User: What surface does the binder cover on this target, the regulatory protein RecX from Ruminococcus?

Target sequence: MTVTDIRPVTKRKYRVEIEGQLAFILYKGELSRYRIVCGEEIREQDFSEIMNEVLPLRAKRYAMNLLVKMDRTEQEIREKLKKSGYPAEVARKAVDYVKSYGYIDDERYAVHYFERYKDSLSVRQISWKLRQKGVDAGLIEKAAEKAEPDDHEQVIRALVEKRLRNRAEVTEKDIRKLEAYLARRGFYGEEIWKVLKDCRFSAGEKTIE

Starting 72-residue minibinder: NLEFEPDDERLKVLKKIQAEILALMQIKSLERKLERKKEEILASKDSDEEKRRKIEKEEEKTKKKIEKIKKQ

Predicted structure:
């Protein structure tokens, strides 16, 4: 196998191509250790050591470093490993490792996500964010049931009361600001107006639909 | 993104595993370095007895470094 390109990614990390394809990313000292030189063959023993020992442990450590910072979904770990240049089989093993020990758990993640945001975001917004993180739809449904969010009208009323708590009067401009605020949190206009239609304006009061 | 920091109990477990993986990586690196030194010694022009003595010395040095890592 012939090394066809070596390019820096950072000051200390190098992208190594073998037979015209990305093989892996190595540290500068590893290029020296394994005598990896553009235009030369990599020894089969050295390639095997990199693929089966060096990178698997590094990928596992990378995944654990991510989890120390915050809880992650399976898809987030897979994507971060891929983006960091780990070979697919190395990345798969690292993901399996963290799954098998329960260090990631998409159902747990989804339940915690619902519990944290159910009083401030619509169920639709929470579900959409979880889908973007790669959580399966069935798990999202289970998490919603387990977290037992209030219906949207109740959530919207609580949010409105909190924002208006110290207001002697509510103007039409205030209502427009509230509507925008609630829309950003994923509530539909009809859900918003069910609550806001009961609000009163200063002089010039209107019925709001 | 700091949405879901681990609770204290979970963080202790994660940091312990993180440290264990790092220690294993360090041990494996020392073992690979030892094997390379053994190859160099065997390829040298030293006598068989000198080769054996040098290898035993490097093995003992590596063993002490590994034991130090395991105590961390």
């Amino acid at each position: 196998m012939t090394v066809t390109d070596i390019r820096p990614v950072t000051k200390r990390k190098y992208r190594v191509e073998i037979e015209g394809q990305l093989a892996f990313i190595l540290y500068k000292g590893e290029l020296s250790r394994y005598r990896i030189v553009c235009g030369e063959e990599i020894r089969e023993q050295d390639f095997s050591e990199i693929m089966n020992e060096v990178l698997p442990l590094r990928a596992k450590r990378y995944a654990m470093n991510l989890l120390v910072k915050m809880d992650r979904t399976e898809q987030e770990i897979r994507e971060k490993l891929k983006k960091s240049g780990y070979p697919a089989e190395v990345a798969r093993k690292a993901v399996d490792y963290v799954k098998s020990y329960g260090y990631i758990d998409d159902e747990r993640y989804a339940v915690h996500y619902f519990e944290r945001y159910k009083d401030s975001l619509s169920v639709r917004q929470i579900s959409w964010k979880l889908r973007q993180k790669g959580v399966d739809a069935g798990l999202i449904e289970k998490a919603a049931e387990k977290a037992e969010p209030d219906d949207h009208e109740q959530v919207i009323r609580a949010l409105v009361e909190k924002r208006l708590r110290n207001r002697a009067e509510v103007t039409e401009k205030d209502i427009r600001k509230l509507e925008a605020y609630l829309a950003r949190r994923g509530f539909y206009g009809e859900e918003i107006w069910k609550v806001l239609k009961d609000c009163r304006f200063s002089a010039g009061e209107k019925t709001i639909e | 993104n700091l949405e879901f920091e681990p609770d204290d109990e979970r963080l202790k477990v994660l940091k312990k595993i993180q440290a264990e993986i790092l220690a294993l990586m360090q041990i494996k690196s020392l073992e690979r370095k030892l094997e390379r030194k053994k190859e160099e010694i065997l390829a040298s022009k030293d006598s068989d007895e000198e080769k054996r003595r040098k290898i035993e010395k490097e093995e003992e040095k590596t063993k002490k470094k590994i034991e130090k890592i395991k105590k961390q």

Model: It covers a mostly helical face. The binder's first helix lies along the target's Leu57, Arg61, Met64 and Val68, with Tyr103 alongside and Glu49 and Glu53 at one end. Its N-terminal loop reaches the target's Asp71 and the aromatic patch around Tyr113. Every structure and binding effect described here is predicted by computation, not measured.

User: What happens with isoleucine in place of Pro6, histidine in place of Arg10, and lysines in place of Leu24 and Arg36?

Model: Predicted binding is much weaker, and no reliable pose emerges. In the starting design, Pro6 rests on the target's Val68, Leu24 meets its Leu57, and Arg36 grazes its Arg33. Arg10 forms a salt bridge with the target's Asp71, which a shorter, mostly neutral histidine probably cannot keep, though any of the swaps could contribute.

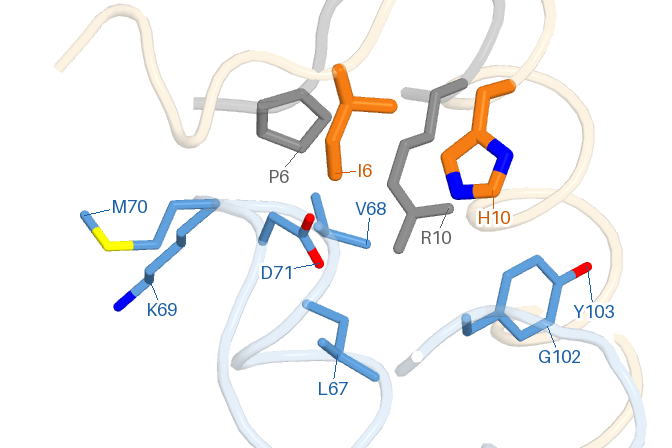
Isoleucine in place of Pro6 and histidine in place of Arg10 near the target's Val68, Asp71 and Tyr103, with old side chains gray, new ones orange and target residues blue. Each close-up shows one of several predicted models, with close polar atoms joined by dashes; the discussion ignores those that don't recur across predictions.

User: And aspartate in place of Glu3, with valine in place of Met25?

Model: The pair is predicted to destabilize the complex severely, leaving the pose uncertain. Glu3 pairs with the target's Lys133, while Met25 lies across its Leu57, Arg58 and Arg61. Both replacements are shorter and may fall short of these partners.

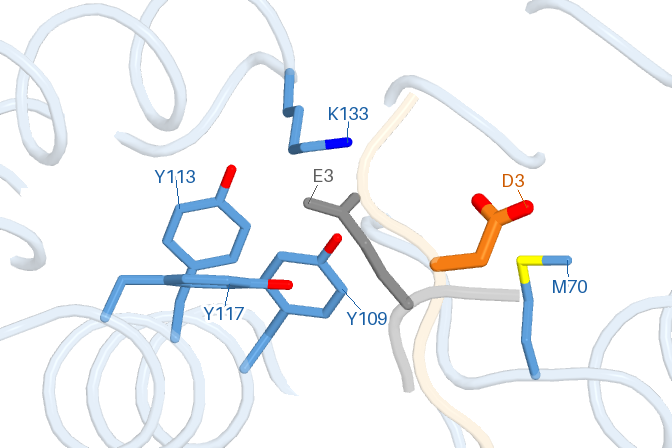
Aspartate in place of Glu3, with the target's Tyr113, Tyr117 and Lys133.

User: How about tyrosine in place of Phe4 and proline in place of Arg36?

Model: Predicted affinity is far lower, with no trustworthy pose. Phe4 sits against the target's Tyr109, His112, Tyr113 and Arg116, where an added hydroxyl might not fit. Alternatively, proline may disrupt the binder's helix.

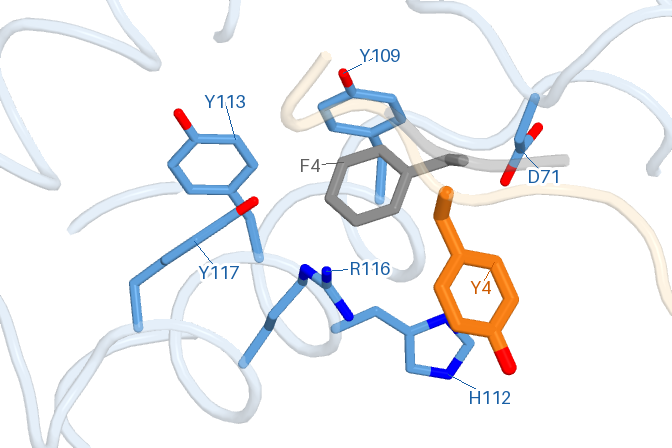
Tyrosine in place of Phe4, among the target's Tyr109, His112, Tyr113 and Arg116.

User: What about glycine in place of Phe4 and valine in place of Arg32?

Model: Predicted affinity is essentially unchanged, so the start remains the working design. Glycine gives up the ring's packing and a backbone hydrogen bond to the target's Asp71. Valine trades salt bridges with the target's Glu49 and Glu53 for contact with its Arg33. The binder shifts, and its Arg10 gains contacts that may compensate, but the contacts do not fully explain this tolerance.

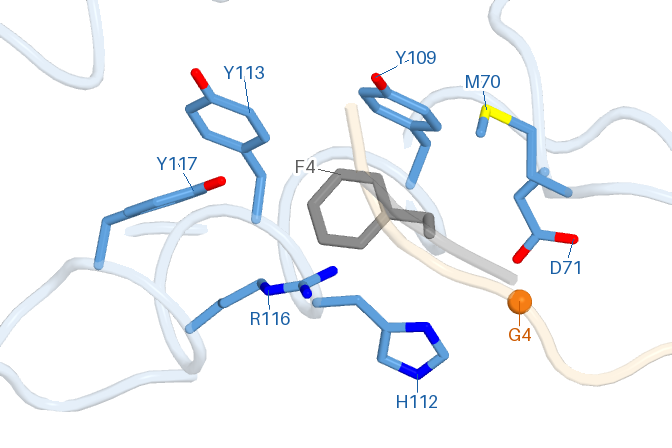
Glycine in place of Phe4, with the target's Asp71, Tyr109 and Tyr113.

User: Suppose we have aspartate in place of Glu3 and leucine in place of Ile17?

Model: Predicted affinity decreases. Leucine keeps contact with the target's Met64 and Tyr103 and adds Tyr101, but aspartate loses the salt bridge to its Lys133. The binder's Ile21 also slips off the target's Lys60 and Tyr97. These losses may outweigh the gain.

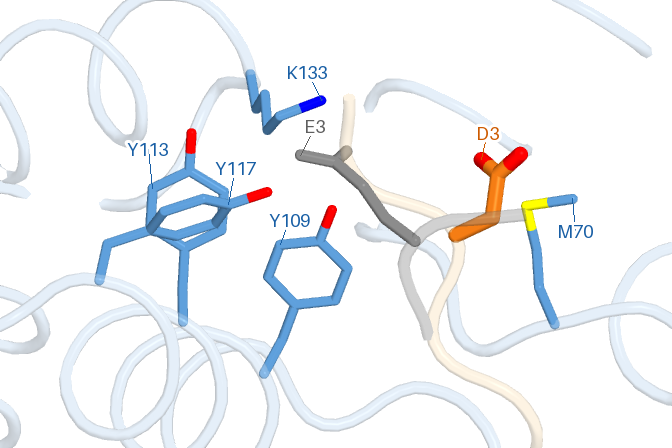
Aspartate in place of Glu3, shown with the target's Tyr109, Tyr113 and Lys133.

User: What of glycine in place of Val13 and glutamate in place of Met25?

Model: This is predicted to stabilize the complex, and it becomes the working design. Like methionine, glutamate lies against the target's Leu57 and Arg61, but it adds a salt bridge to that arginine, a plausible source of the gain. Val13 has no lasting contact, and glycine only brushes the target's Tyr103.

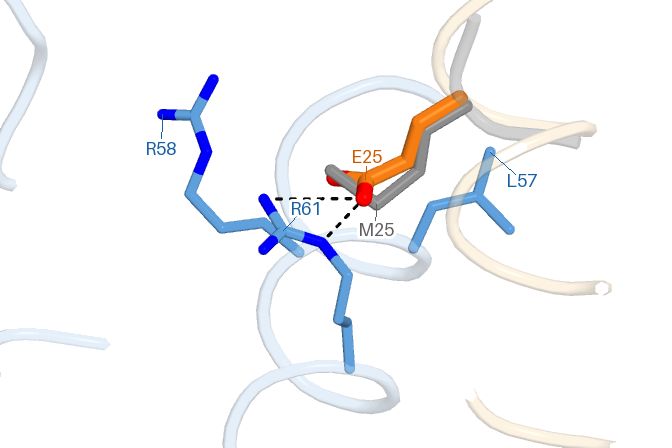
Glutamate in place of Met25, beside the target's Leu57, Arg58 and Arg61.

User: How does tyrosine in place of Leu2 fare, with glutamine in place of Glu25?

Model: Predicted binding is weaker. Tyrosine settles against the target's Arg116 and Tyr117, making more contact than leucine does. Glutamine, though, keeps only the target's Leu57 and loses Arg61. Since it resembles glutamate without the charge, this suggests the salt bridge matters.

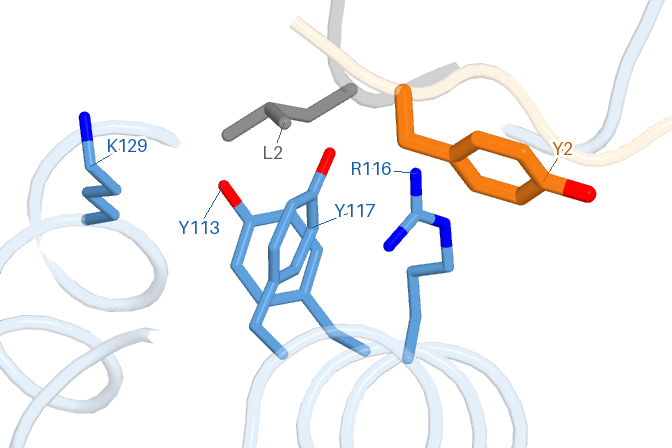
Tyrosine in place of Leu2, near the target's Arg116 and Tyr117.

User: And methionine in place of Ile21, with aspartate in place of Leu22?

Model: The combination is computed to be highly unfavorable. Methionine retains isoleucine's contacts with the target's Lys60, Arg61 and Tyr97 and adds Leu57. Aspartate exchanges packing on that arginine for a salt bridge. The contacts do not account for so large a drop, although aspartate's poor helix propensity may play a part.

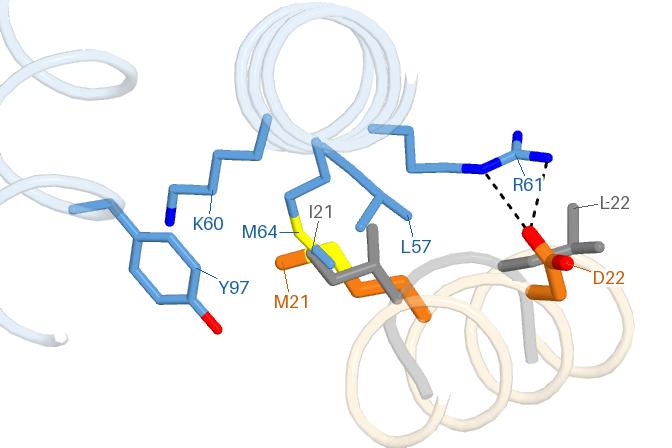
Methionine in place of Ile21 and aspartate in place of Leu22, with the target's Leu57, Lys60, Arg61 and Tyr97.

User: What comes of alanine in place of Lys15 and valine in place of Arg36?

Model: Predicted affinity decreases sharply. In the working design, Lys15 leans on the target's Val68, and Arg36 contacts its Arg33 and Tyr34 and forms a salt bridge with its Glu49. Neither small replacement holds any steady contact, so lost reach is a likely cause.

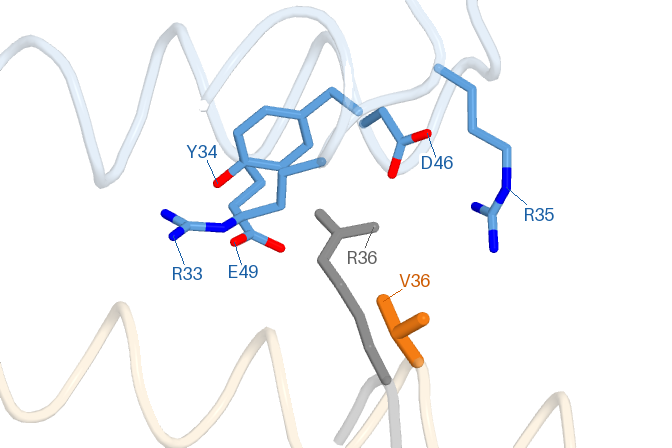
Valine in place of Arg36, with the target's Arg33, Tyr34 and Glu49.

User: What about arginine in place of Glu5 and lysine in place of Ile21?

Model: Predicted binding is far weaker, and the binder cannot be placed reliably. Glu5 only skims the target's Lys69 and Met70, whereas Ile21 nestles against its Lys60 and Arg61. Both swaps bring positive charge toward basic residues, so repulsion is plausible.

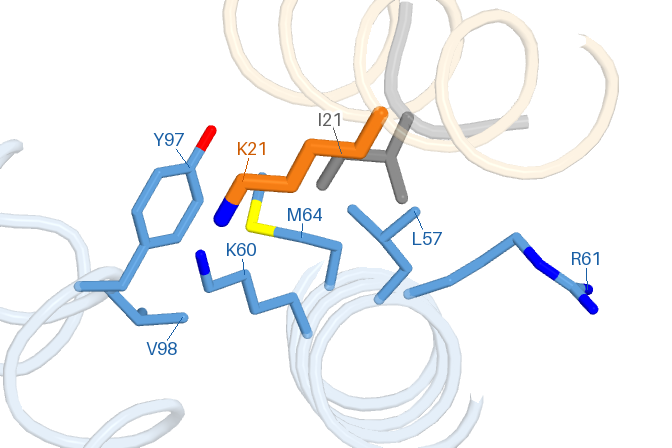
Lysine in place of Ile21, laid onto the working design's pose, near the target's Lys60, Arg61 and Tyr97.

User: And aspartate in place of Pro6, with glutamine in place of Glu25?

Model: These are predicted to destabilize the complex greatly. Pro6 now rests on the target's Met70, a contact aspartate loses, and glutamine again lets go of its Arg61. The binder shifts, and its Phe4 loses the backbone hydrogen bond to the target's Asp71. Proline's rigidity may help hold that loop in position.

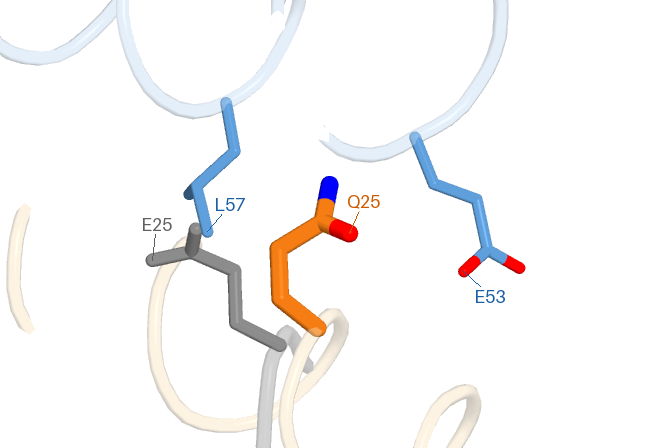
Glutamine in place of Glu25, with the old binder laid onto the new pose, near the target's Glu53 and Leu57.

User: How about leucine in place of both Ile17 and Gln18?

Model: Predicted affinity is higher, making this the working design. Leu17 touches the same target residues as isoleucine: Met64, Tyr97, Tyr101 and Tyr103. Leu18 trades a hydrogen bond to the target's Asn65 for packing against its Arg61, Met64 and Asn65. That broader nonpolar contact is the likelier cause, since Leu17 also appears in an earlier design with lower predicted affinity.

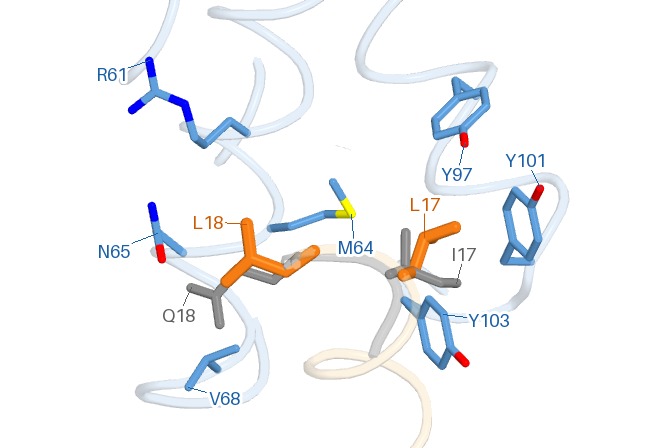
Leucine in place of Ile17 and Gln18, with the target's Arg61, Met64, Asn65 and Tyr103.

User: What happens with arginine in place of Leu2, phenylalanine in place of Leu11, tryptophan in place of Leu17 and tyrosine in place of Leu24?

Model: Predicted affinity is much lower, with no dependable pose. In that order, the leucines meet the target's Tyr109, its Val68, its Met64 and neighboring tyrosines, and its Leu57. Larger side chains may crowd these sites, but none can be singled out.

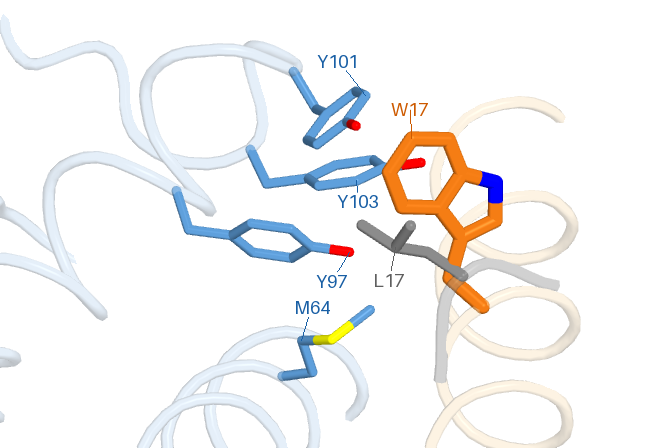
Tryptophan in place of Leu17, among the target's Met64, Tyr97, Tyr101 and Tyr103.

User: And methionine in place of Leu14, glutamate in place of Leu24, histidine in place of Arg32 and aspartate in place of Glu40?

Model: The set is computed to be favorable and is carried forward as the working design. Flexible methionine keeps the target's Leu67, Val68 and Tyr103 and adds Met64, while Glu24 still lies against its Leu57. Histidine replaces arginine's salt bridges to the target's Glu49 and Glu53 with hydrogen bonds. Asp40 pairs with the target's Arg35, where Glu40 has no steady partner. The credit may be shared.

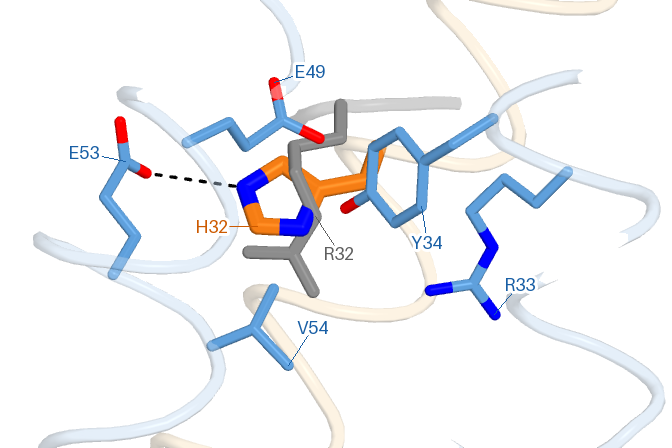
Histidine in place of Arg32, with the target's Arg33, Glu49 and Glu53.

User: What about leucine in place of Met14 and tryptophan in place of Ile21?

Model: Predicted binding is much weaker, and the pose is unresolved. Met14 lies on the target's patch around Val68, which accommodates leucine in earlier designs. Suspicion therefore falls on tryptophan, which may be too bulky for isoleucine's spot against the target's Lys60 and Arg61.

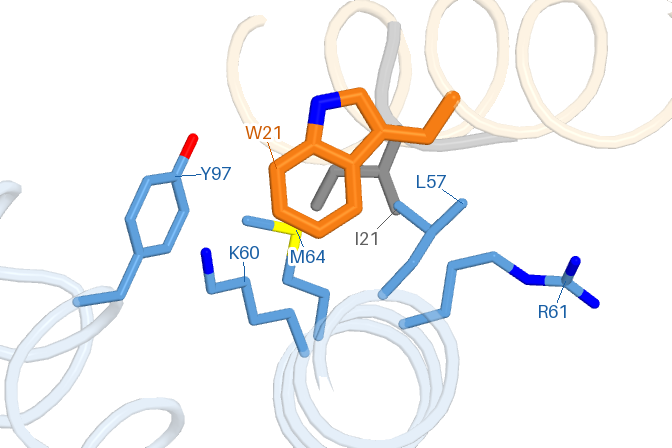
Tryptophan in place of Ile21, with the target's Lys60, Arg61 and Tyr97.

User: Which design comes out best overall?

Model: It is the one carrying Gly13, Met14, Leu17, Leu18, Glu24, Glu25, His32 and Asp40. Its predicted binding is far stronger than the start's, and its interface is modelled with confidence.

Final sequence: NLEFEPDDERLKGMKKLLAEILAEEQIKSLEHKLERKKEDILASKDSDEEKRRKIEKEEEKTKKKIEKIKKQ

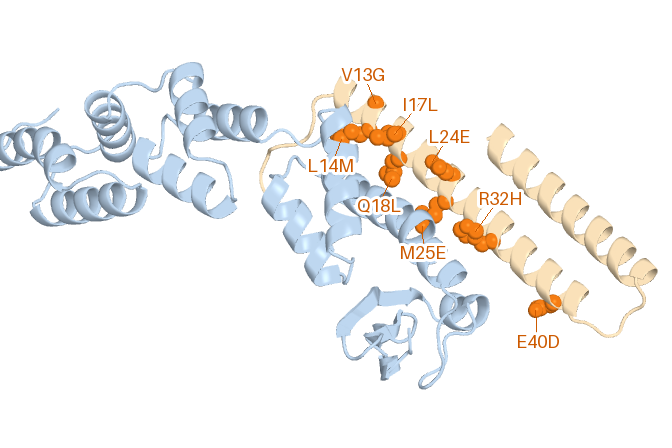
The whole final complex, with the target pale blue, the binder pale orange and side chains that differ from the start as orange spheres.

User: So what does this target want from a binder?

Model: The predictions favor medium-sized nonpolar side chains at binder positions 11, 14, 17, 18 and 21, covering the target from Lys60 to Val68 and its nearby tyrosines. Around that core, they favor glutamate at 25 for the target's Arg58 and Arg61, arginine at 10 for its Asp71, a hydrogen-bonding residue at 32 for its Glu49 and Glu53, arginine at 36 for its Asp46, and aspartate at 40 for its Arg35. The binder's Phe4 packs broadly, yet one design does as well without it.

The predictions argue against bulky aromatics in the core, replacing the binder's Ile21 or Pro6, shortening its Glu3 or Arg36, and removing the charge at 25. Because swaps always come in groups, each preference is an inference.